The starting design is a 120-residue nanobody with no reliably predicted way of sitting on its target, a DUF4031 domain-containing protein. All structures and binding verdicts here are computed, and no experiment backs them.

Target sequence: MTVLIDEPMWPAHGTIWGHLVSDDSLEELHRFARAAGLPPRSFDLDHYDVPVDRHDELVAAGAVPVSYRELVVRLRSSGLRVRGRDRDAERAHRGTRSAH

Starting nanobody: EVQLVESGGGVVQPGGSLRLSCAASGFTFSSSYMYWYRQAAGIERELIAAISNDEVLYYVDSVKGRFTISRDNSENTMYLQMNSLRAEDTGLYYCATSDSSDPLSGYIYWGQGTLVTVSS

Numbering runs sequentially along each chain and follows no antibody scheme. Each round changes the binder's current lead, meaning the best design so far, and is judged against it.

Does a variant with aspartate in place of Tyr35, a CDR1 residue with no assignable contacts, outperform the starting design at binding?

No, it is predicted to underperform, and Tyr35 stays. Neither design settles convincingly on the target, so contacts cannot explain the difference.

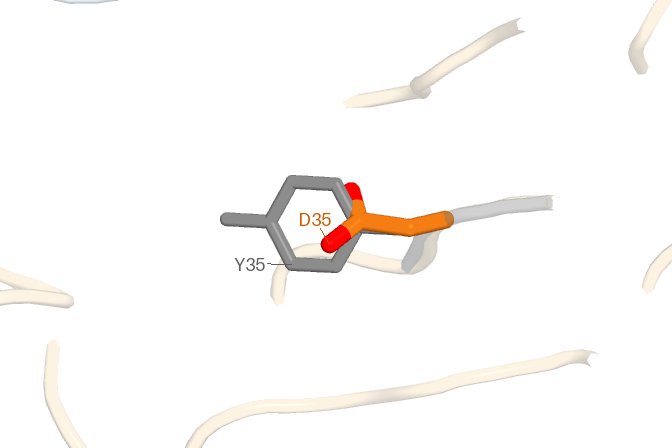
Aspartate (orange) in place of Tyr35 (gray), with the old binder laid onto the new pose; target residues, blue in other close-ups, are too distant to draw. These views use one predicted model apiece and draw its polar contacts as dashes; a bond that most other predictions lack is treated as absent in the text.

If tryptophan in place of Ile51 and isoleucine in place of Val56, both in CDR2 and without known partners, were the only differences, would binding remain the same?

No, it would be expected to decrease, and neither is kept. Both add bulk, but the placement is still uncertain and neither can be blamed alone.

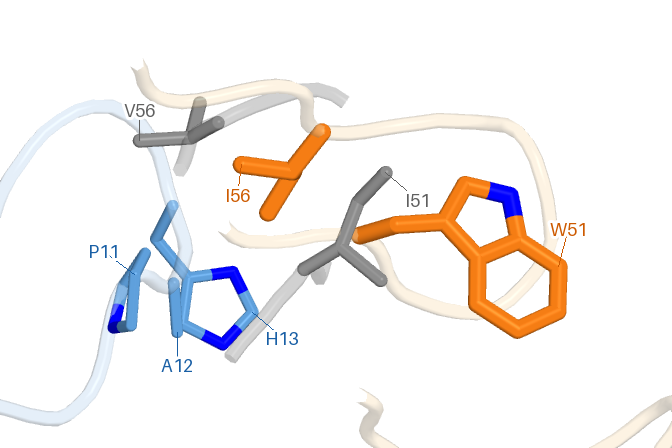
Tryptophan in place of Ile51 and isoleucine in place of Val56, with target Pro11, Ala12 and His13.

Does valine in place of Tyr58, another CDR2 residue whose contacts are undefined, improve recognition of the target?

Yes, predicted recognition improves, and this becomes the current lead. The nanobody now takes a definite position, with Val58 against the target's Met9, Pro11 and Ile16. This nonpolar strand surface probably suits a compact, branched side chain better than a long aromatic one.

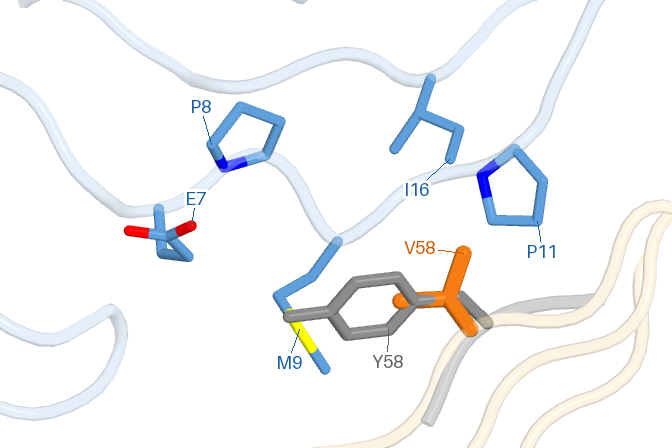
Valine in place of Tyr58, with target Glu7, Pro8, Met9, Pro11 and Ile16.

Is glycine in place of Pro103, a CDR3 residue resting on the target's Trp10, beneficial, detrimental or neutral?

Detrimental, by prediction, so the lead keeps its proline. The variant has no dependable placement. Glycine gives up both a nonpolar ring and backbone stiffness, which this particular sequence may be unable to spare.

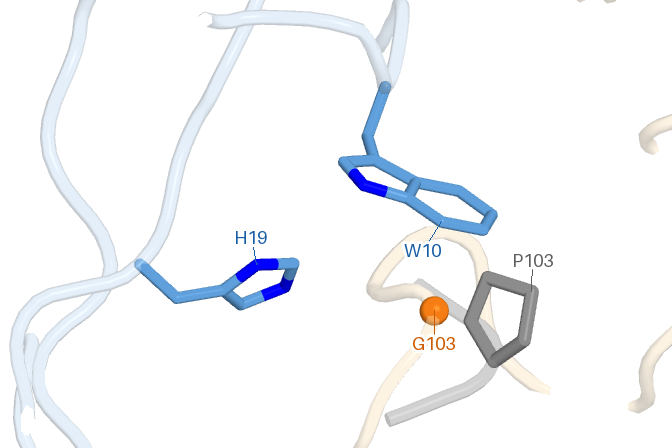
Glycine in place of Pro103, with target Trp10 and His19.

The binder's Val58 meets target Met9, Pro11 and Ile16, while its Asp102 lies against and hydrogen-bonds to target His19, near the like-charged Asp49. Does a variant with leucine in place of Val58 and glutamate in place of Asp102 outperform the current lead?

No, it is predicted to underperform badly and is set aside. Its position on the target becomes uncertain. Each change preserves chemistry while adding a carbon, which suggests that at least one site is sensitive to length or shape.

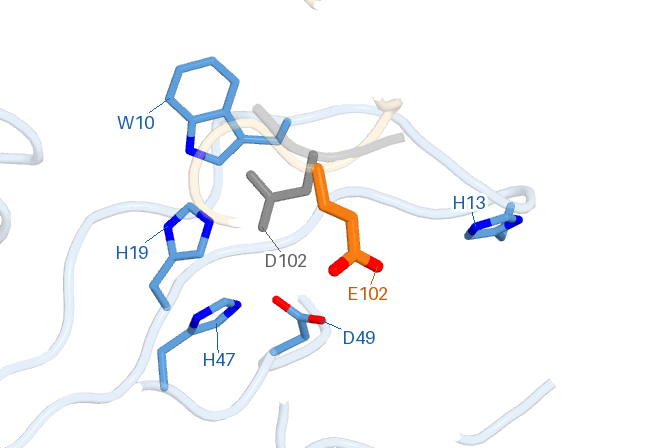
Glutamate in place of Asp102, with target Trp10, His13, His19, His47 and Asp49.

The binder's Leu57 has no steady partner, whereas Val58 covers the target's Met9, Pro11 and Ile16. With alanine in place of Leu57 and tyrosine in place of Val58, would binding remain the same?

No, modelled binding would decrease, and the lead stands. The placement is unclear again, as it is in the starting design. Tyrosine's return is the likely cause, although alanine may contribute.

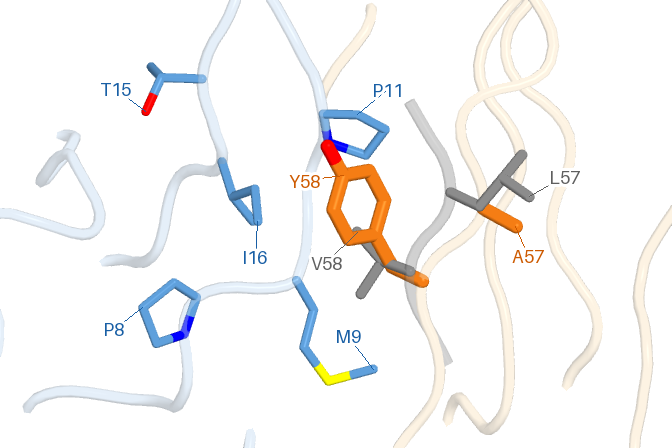
Alanine in place of Leu57 and tyrosine in place of Val58, with target Pro8, Met9, Pro11, Thr15 and Ile16.

Does recognition improve with isoleucine in place of Leu57, which makes no lasting contact, and glycine in place of Pro103, which leans on target Trp10?

Yes, computed recognition improves, and both changes carry forward. Ile57 grazes target Ile16, and the Gly103 backbone hydrogen-bonds to target Tyr68. The binder's Val56 gains contact with target Gly14, while Asp102 nears target Asp44 and stops packing against His19. Hydrogen bonds from binder Leu104 to target Arg87 and from binder Ser105 to target His47 disappear.

Since glycine alone fares worse, Ile57 makes the difference in this setting. Its faint contact hardly explains that, though its branching may help shape CDR2.

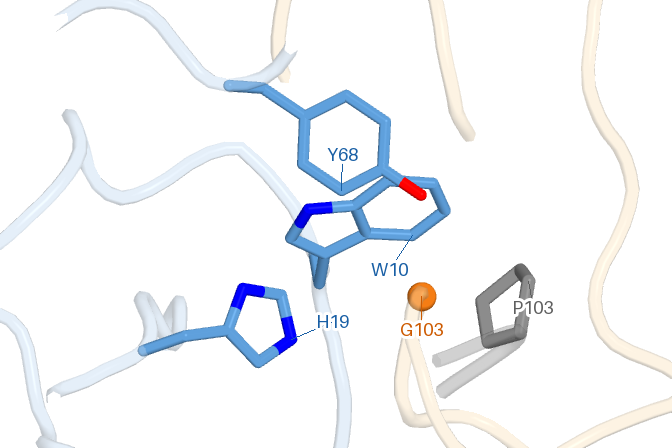
Glycine in place of Pro103, with target Trp10, His19 and Tyr68.

The binder's Asp102 now hydrogen-bonds to target His19 and His47 and rests against the latter, close to the acidic Asp44 and Asp49. Is asparagine in place of Asp102 beneficial, detrimental or neutral?

The prediction is detrimental, so aspartate stays. Asn102 contacts target Trp10 and His19 and hydrogen-bonds to His19 and Asp49, but leaves His47. Binder Leu104 and Ser105 gain backbone hydrogen bonds to target Arg87, and Ser105 also bonds to target His47. A carboxylate linking both histidines may be worth more than these extra bonds and the relief from repulsion.

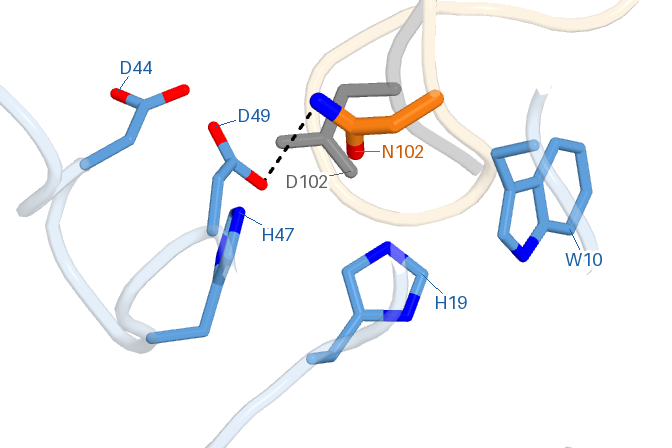
Asparagine in place of Asp102, with target Trp10, His19, Asp44, His47 and Asp49.

In CDR3, Ser98 has no regular contact, and the Gly103 backbone bonds to target Tyr68. Does a variant with leucine in place of Ser98 and proline in place of Gly103 outperform the current lead?

No, it is predicted to underperform by a wide margin, and both are dropped. No trustworthy arrangement emerges. Proline restricts the backbone and leucine could crowd the loop's base, but their effects cannot be separated.

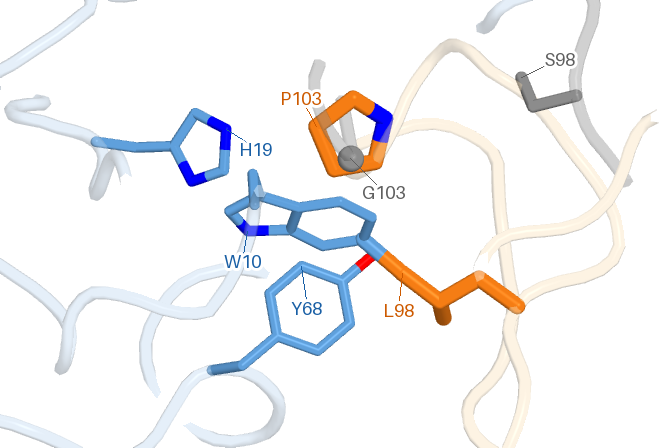
Leucine in place of Ser98 and proline in place of Gly103, with target Trp10, His19 and Tyr68.

If the only difference were alanine in place of Val56, which nestles against target Pro11, Gly14 and Ile16, would binding remain the same?

No, it would be expected to fall sharply, so valine remains. The variant loses its defined position. Alanine is probably too short to cover this patch, implying that valine's two methyl groups supply important packing.

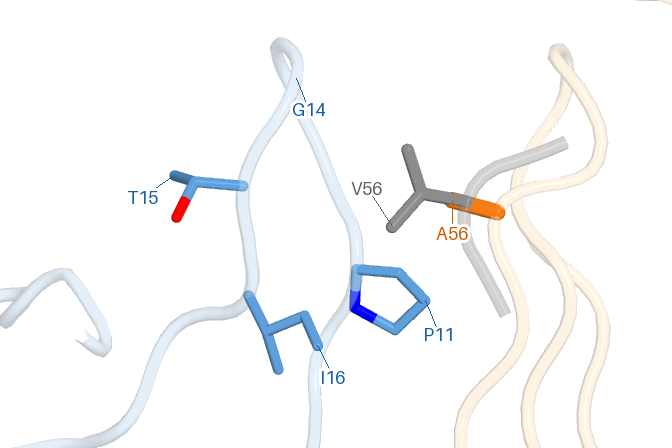
Alanine in place of Val56, with target Pro11, Gly14, Thr15 and Ile16.

The binder's Ser101 skims target Trp10, Pro11, Ala12 and His13, and Gly103 has its backbone bond to target Tyr68. Do valine in place of Ser101 and phenylalanine in place of Gly103 improve recognition?

No, predicted recognition worsens, and the lead is unchanged. Val101 only brushes target Ala12 and His13, while Phe103 lies against target Trp10 and Tyr68. The ring may be too bulky, or the lost backbone bond or serine hydroxyl may matter.

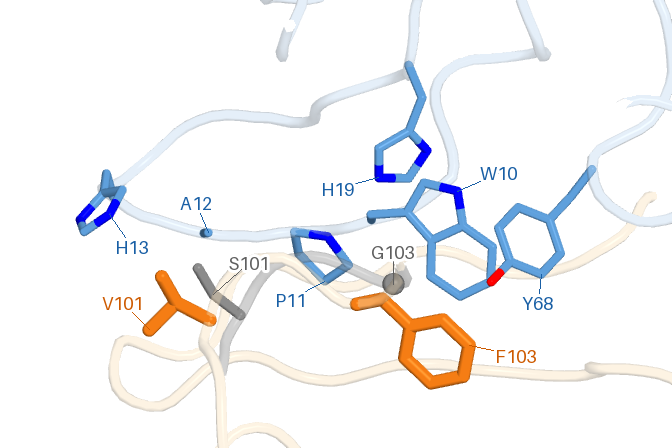
Valine in place of Ser101 and phenylalanine in place of Gly103, with target Trp10 through His13, His19 and Tyr68.

The binder's Leu104 sits among target His19, His47, Tyr68 and Arg81, with a backbone hydrogen bond to Arg81. Is arginine in place of Leu104 beneficial, detrimental or neutral?

Strongly detrimental in the model, and leucine is retained. The variant cannot be placed with confidence. A long, positive side chain probably fits poorly among these rings and may be repelled by the target's Arg81.

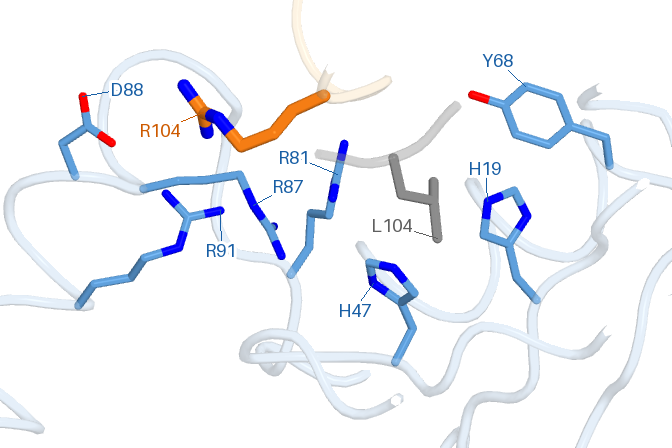
Arginine in place of Leu104, laid onto the earlier design's pose, with target residues including His19, His47, Tyr68, Arg81 and Arg87.

The binder's Ser101 lightly touches target Trp10 through His13, while Ser105 hydrogen-bonds to target Asp44 and rests on Arg87. Does a variant with methionine in place of Ser101 and aspartate in place of Ser105 outperform the current lead?

No, its predicted binding is far poorer, and both serines stay. It has no clear seat on the target. Aspartate would plausibly repel target Asp44, though methionine's size could also be responsible.

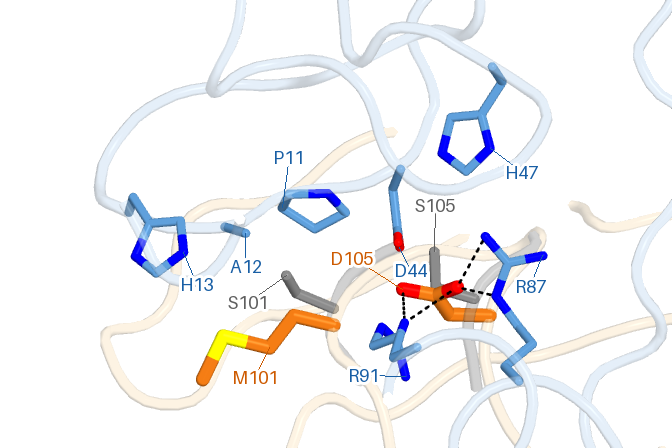
Methionine in place of Ser101 and aspartate in place of Ser105, with target residues including His13, Asp44, His47 and Arg87.

The binder's Tyr59 just reaches target Met9, and Gly103 bonds through its backbone to target Tyr68. With phenylalanine in place of Tyr59 and isoleucine in place of Gly103, would binding remain the same?

No, it would be expected to increase, and both join the current lead. Phe59 still only grazes target Met9, but Ile103 fits against target Trp10 and Tyr68, and binder Ser101 gains a hydrogen bond to target His13. Nonpolar packing against the two rings is a plausible explanation, although neither change is tested alone.

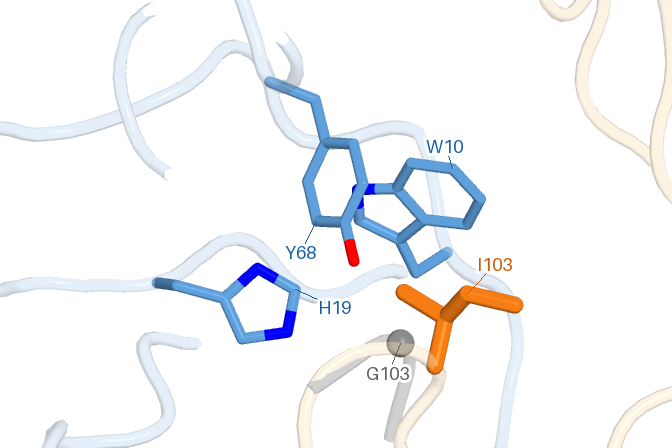
Isoleucine in place of Gly103, with target Trp10, His19 and Tyr68.

Does proline in place of Ile103, which contacts both Trp10 and Tyr68 of the target, improve recognition?

No, modelled recognition worsens greatly, so isoleucine stays. Pro103 keeps only the Trp10 contact. The binder also loses Glu44's salt bridge to target Arg69, Val56's contact with target Gly14 and Ser101's bond to target His13. In exchange, Asp102 packs against target His19, and Ser105 bonds to target His47 and Arg87. Proline seems both to leave Tyr68 uncovered and to shift the wider interface.

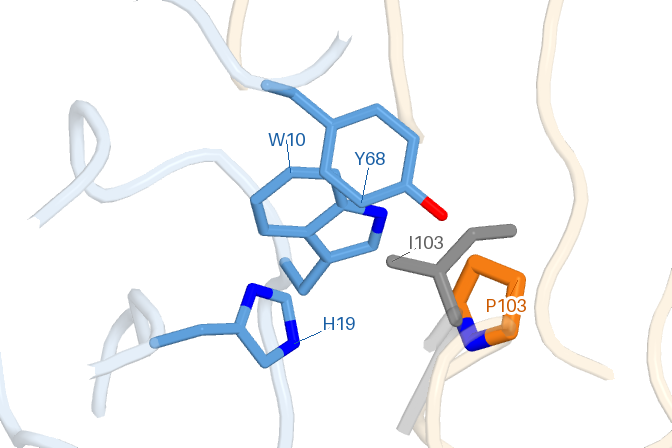
Proline in place of Ile103, with target Trp10, His19 and Tyr68.

Is tryptophan in place of Ile103, at that same contact with target Trp10 and Tyr68, beneficial, detrimental or neutral?

Severely detrimental, by prediction, and it is not kept. The binder's placement becomes unreliable, probably because the double ring is too large for the space isoleucine occupies.

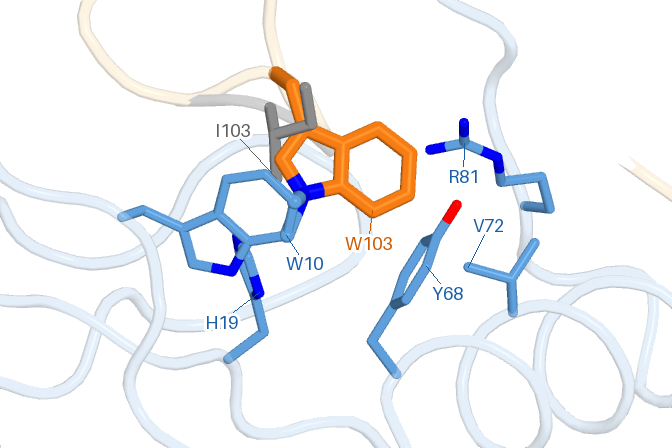
Tryptophan in place of Ile103, with target Trp10, His19, Tyr68, Val72 and Arg81.

The best design overall has isoleucine in place of Leu57, valine in place of Tyr58, phenylalanine in place of Tyr59 and isoleucine in place of Pro103. Its predicted binding ranks far above the start's, with moderate confidence in the modelled interface.

Final nanobody: EVQLVESGGGVVQPGGSLRLSCAASGFTFSSSYMYWYRQAAGIERELIAAISNDEVIVFVDSVKGRFTISRDNSENTMYLQMNSLRAEDTGLYYCATSDSSDILSGYIYWGQGTLVTVSS

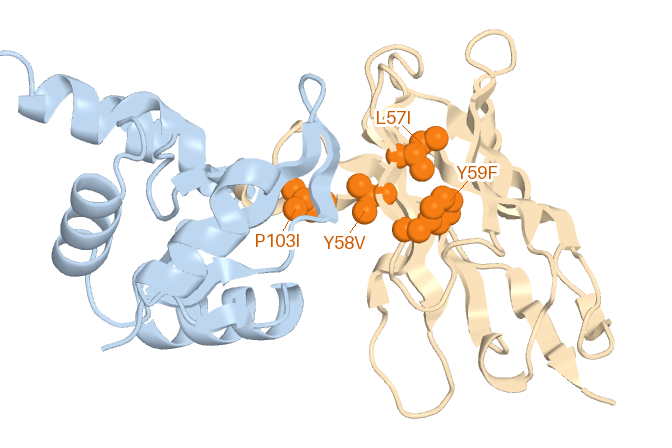
The whole final complex, with the target pale blue, the binder pale orange and side chains that differ from the start as orange spheres.

What does this target want from a binder?

In CDR2, the predictions favor compact, nonpolar side chains over the target's Met9, Pro11, Gly14 and Ile16. Valine serves at binder positions 56 and 58, where alanine at 56 appears too small and tyrosine at 58 too large. Ile57 helps alongside Gly103, perhaps indirectly.

In CDR3, they favor aspartate at 102 to link target His19 and His47, a medium-sized aliphatic residue such as isoleucine at 103 against target Trp10 and Tyr68, and leucine at 104 beside target Tyr68 and Arg81. Serines at 101 and 105 supply hydrogen bonds to target His13 and Asp44, though neither is changed in isolation. Around these loops, binder Tyr35 and Leu47 rest on target Trp10, and the framework's Glu44 pairs with target Arg69.

The predictions argue against proline or tryptophan at binder position 103, arginine at 104 and, less certainly, a negative charge at 105. They also discourage trading Asp102 for asparagine merely because acidic target residues lie nearby.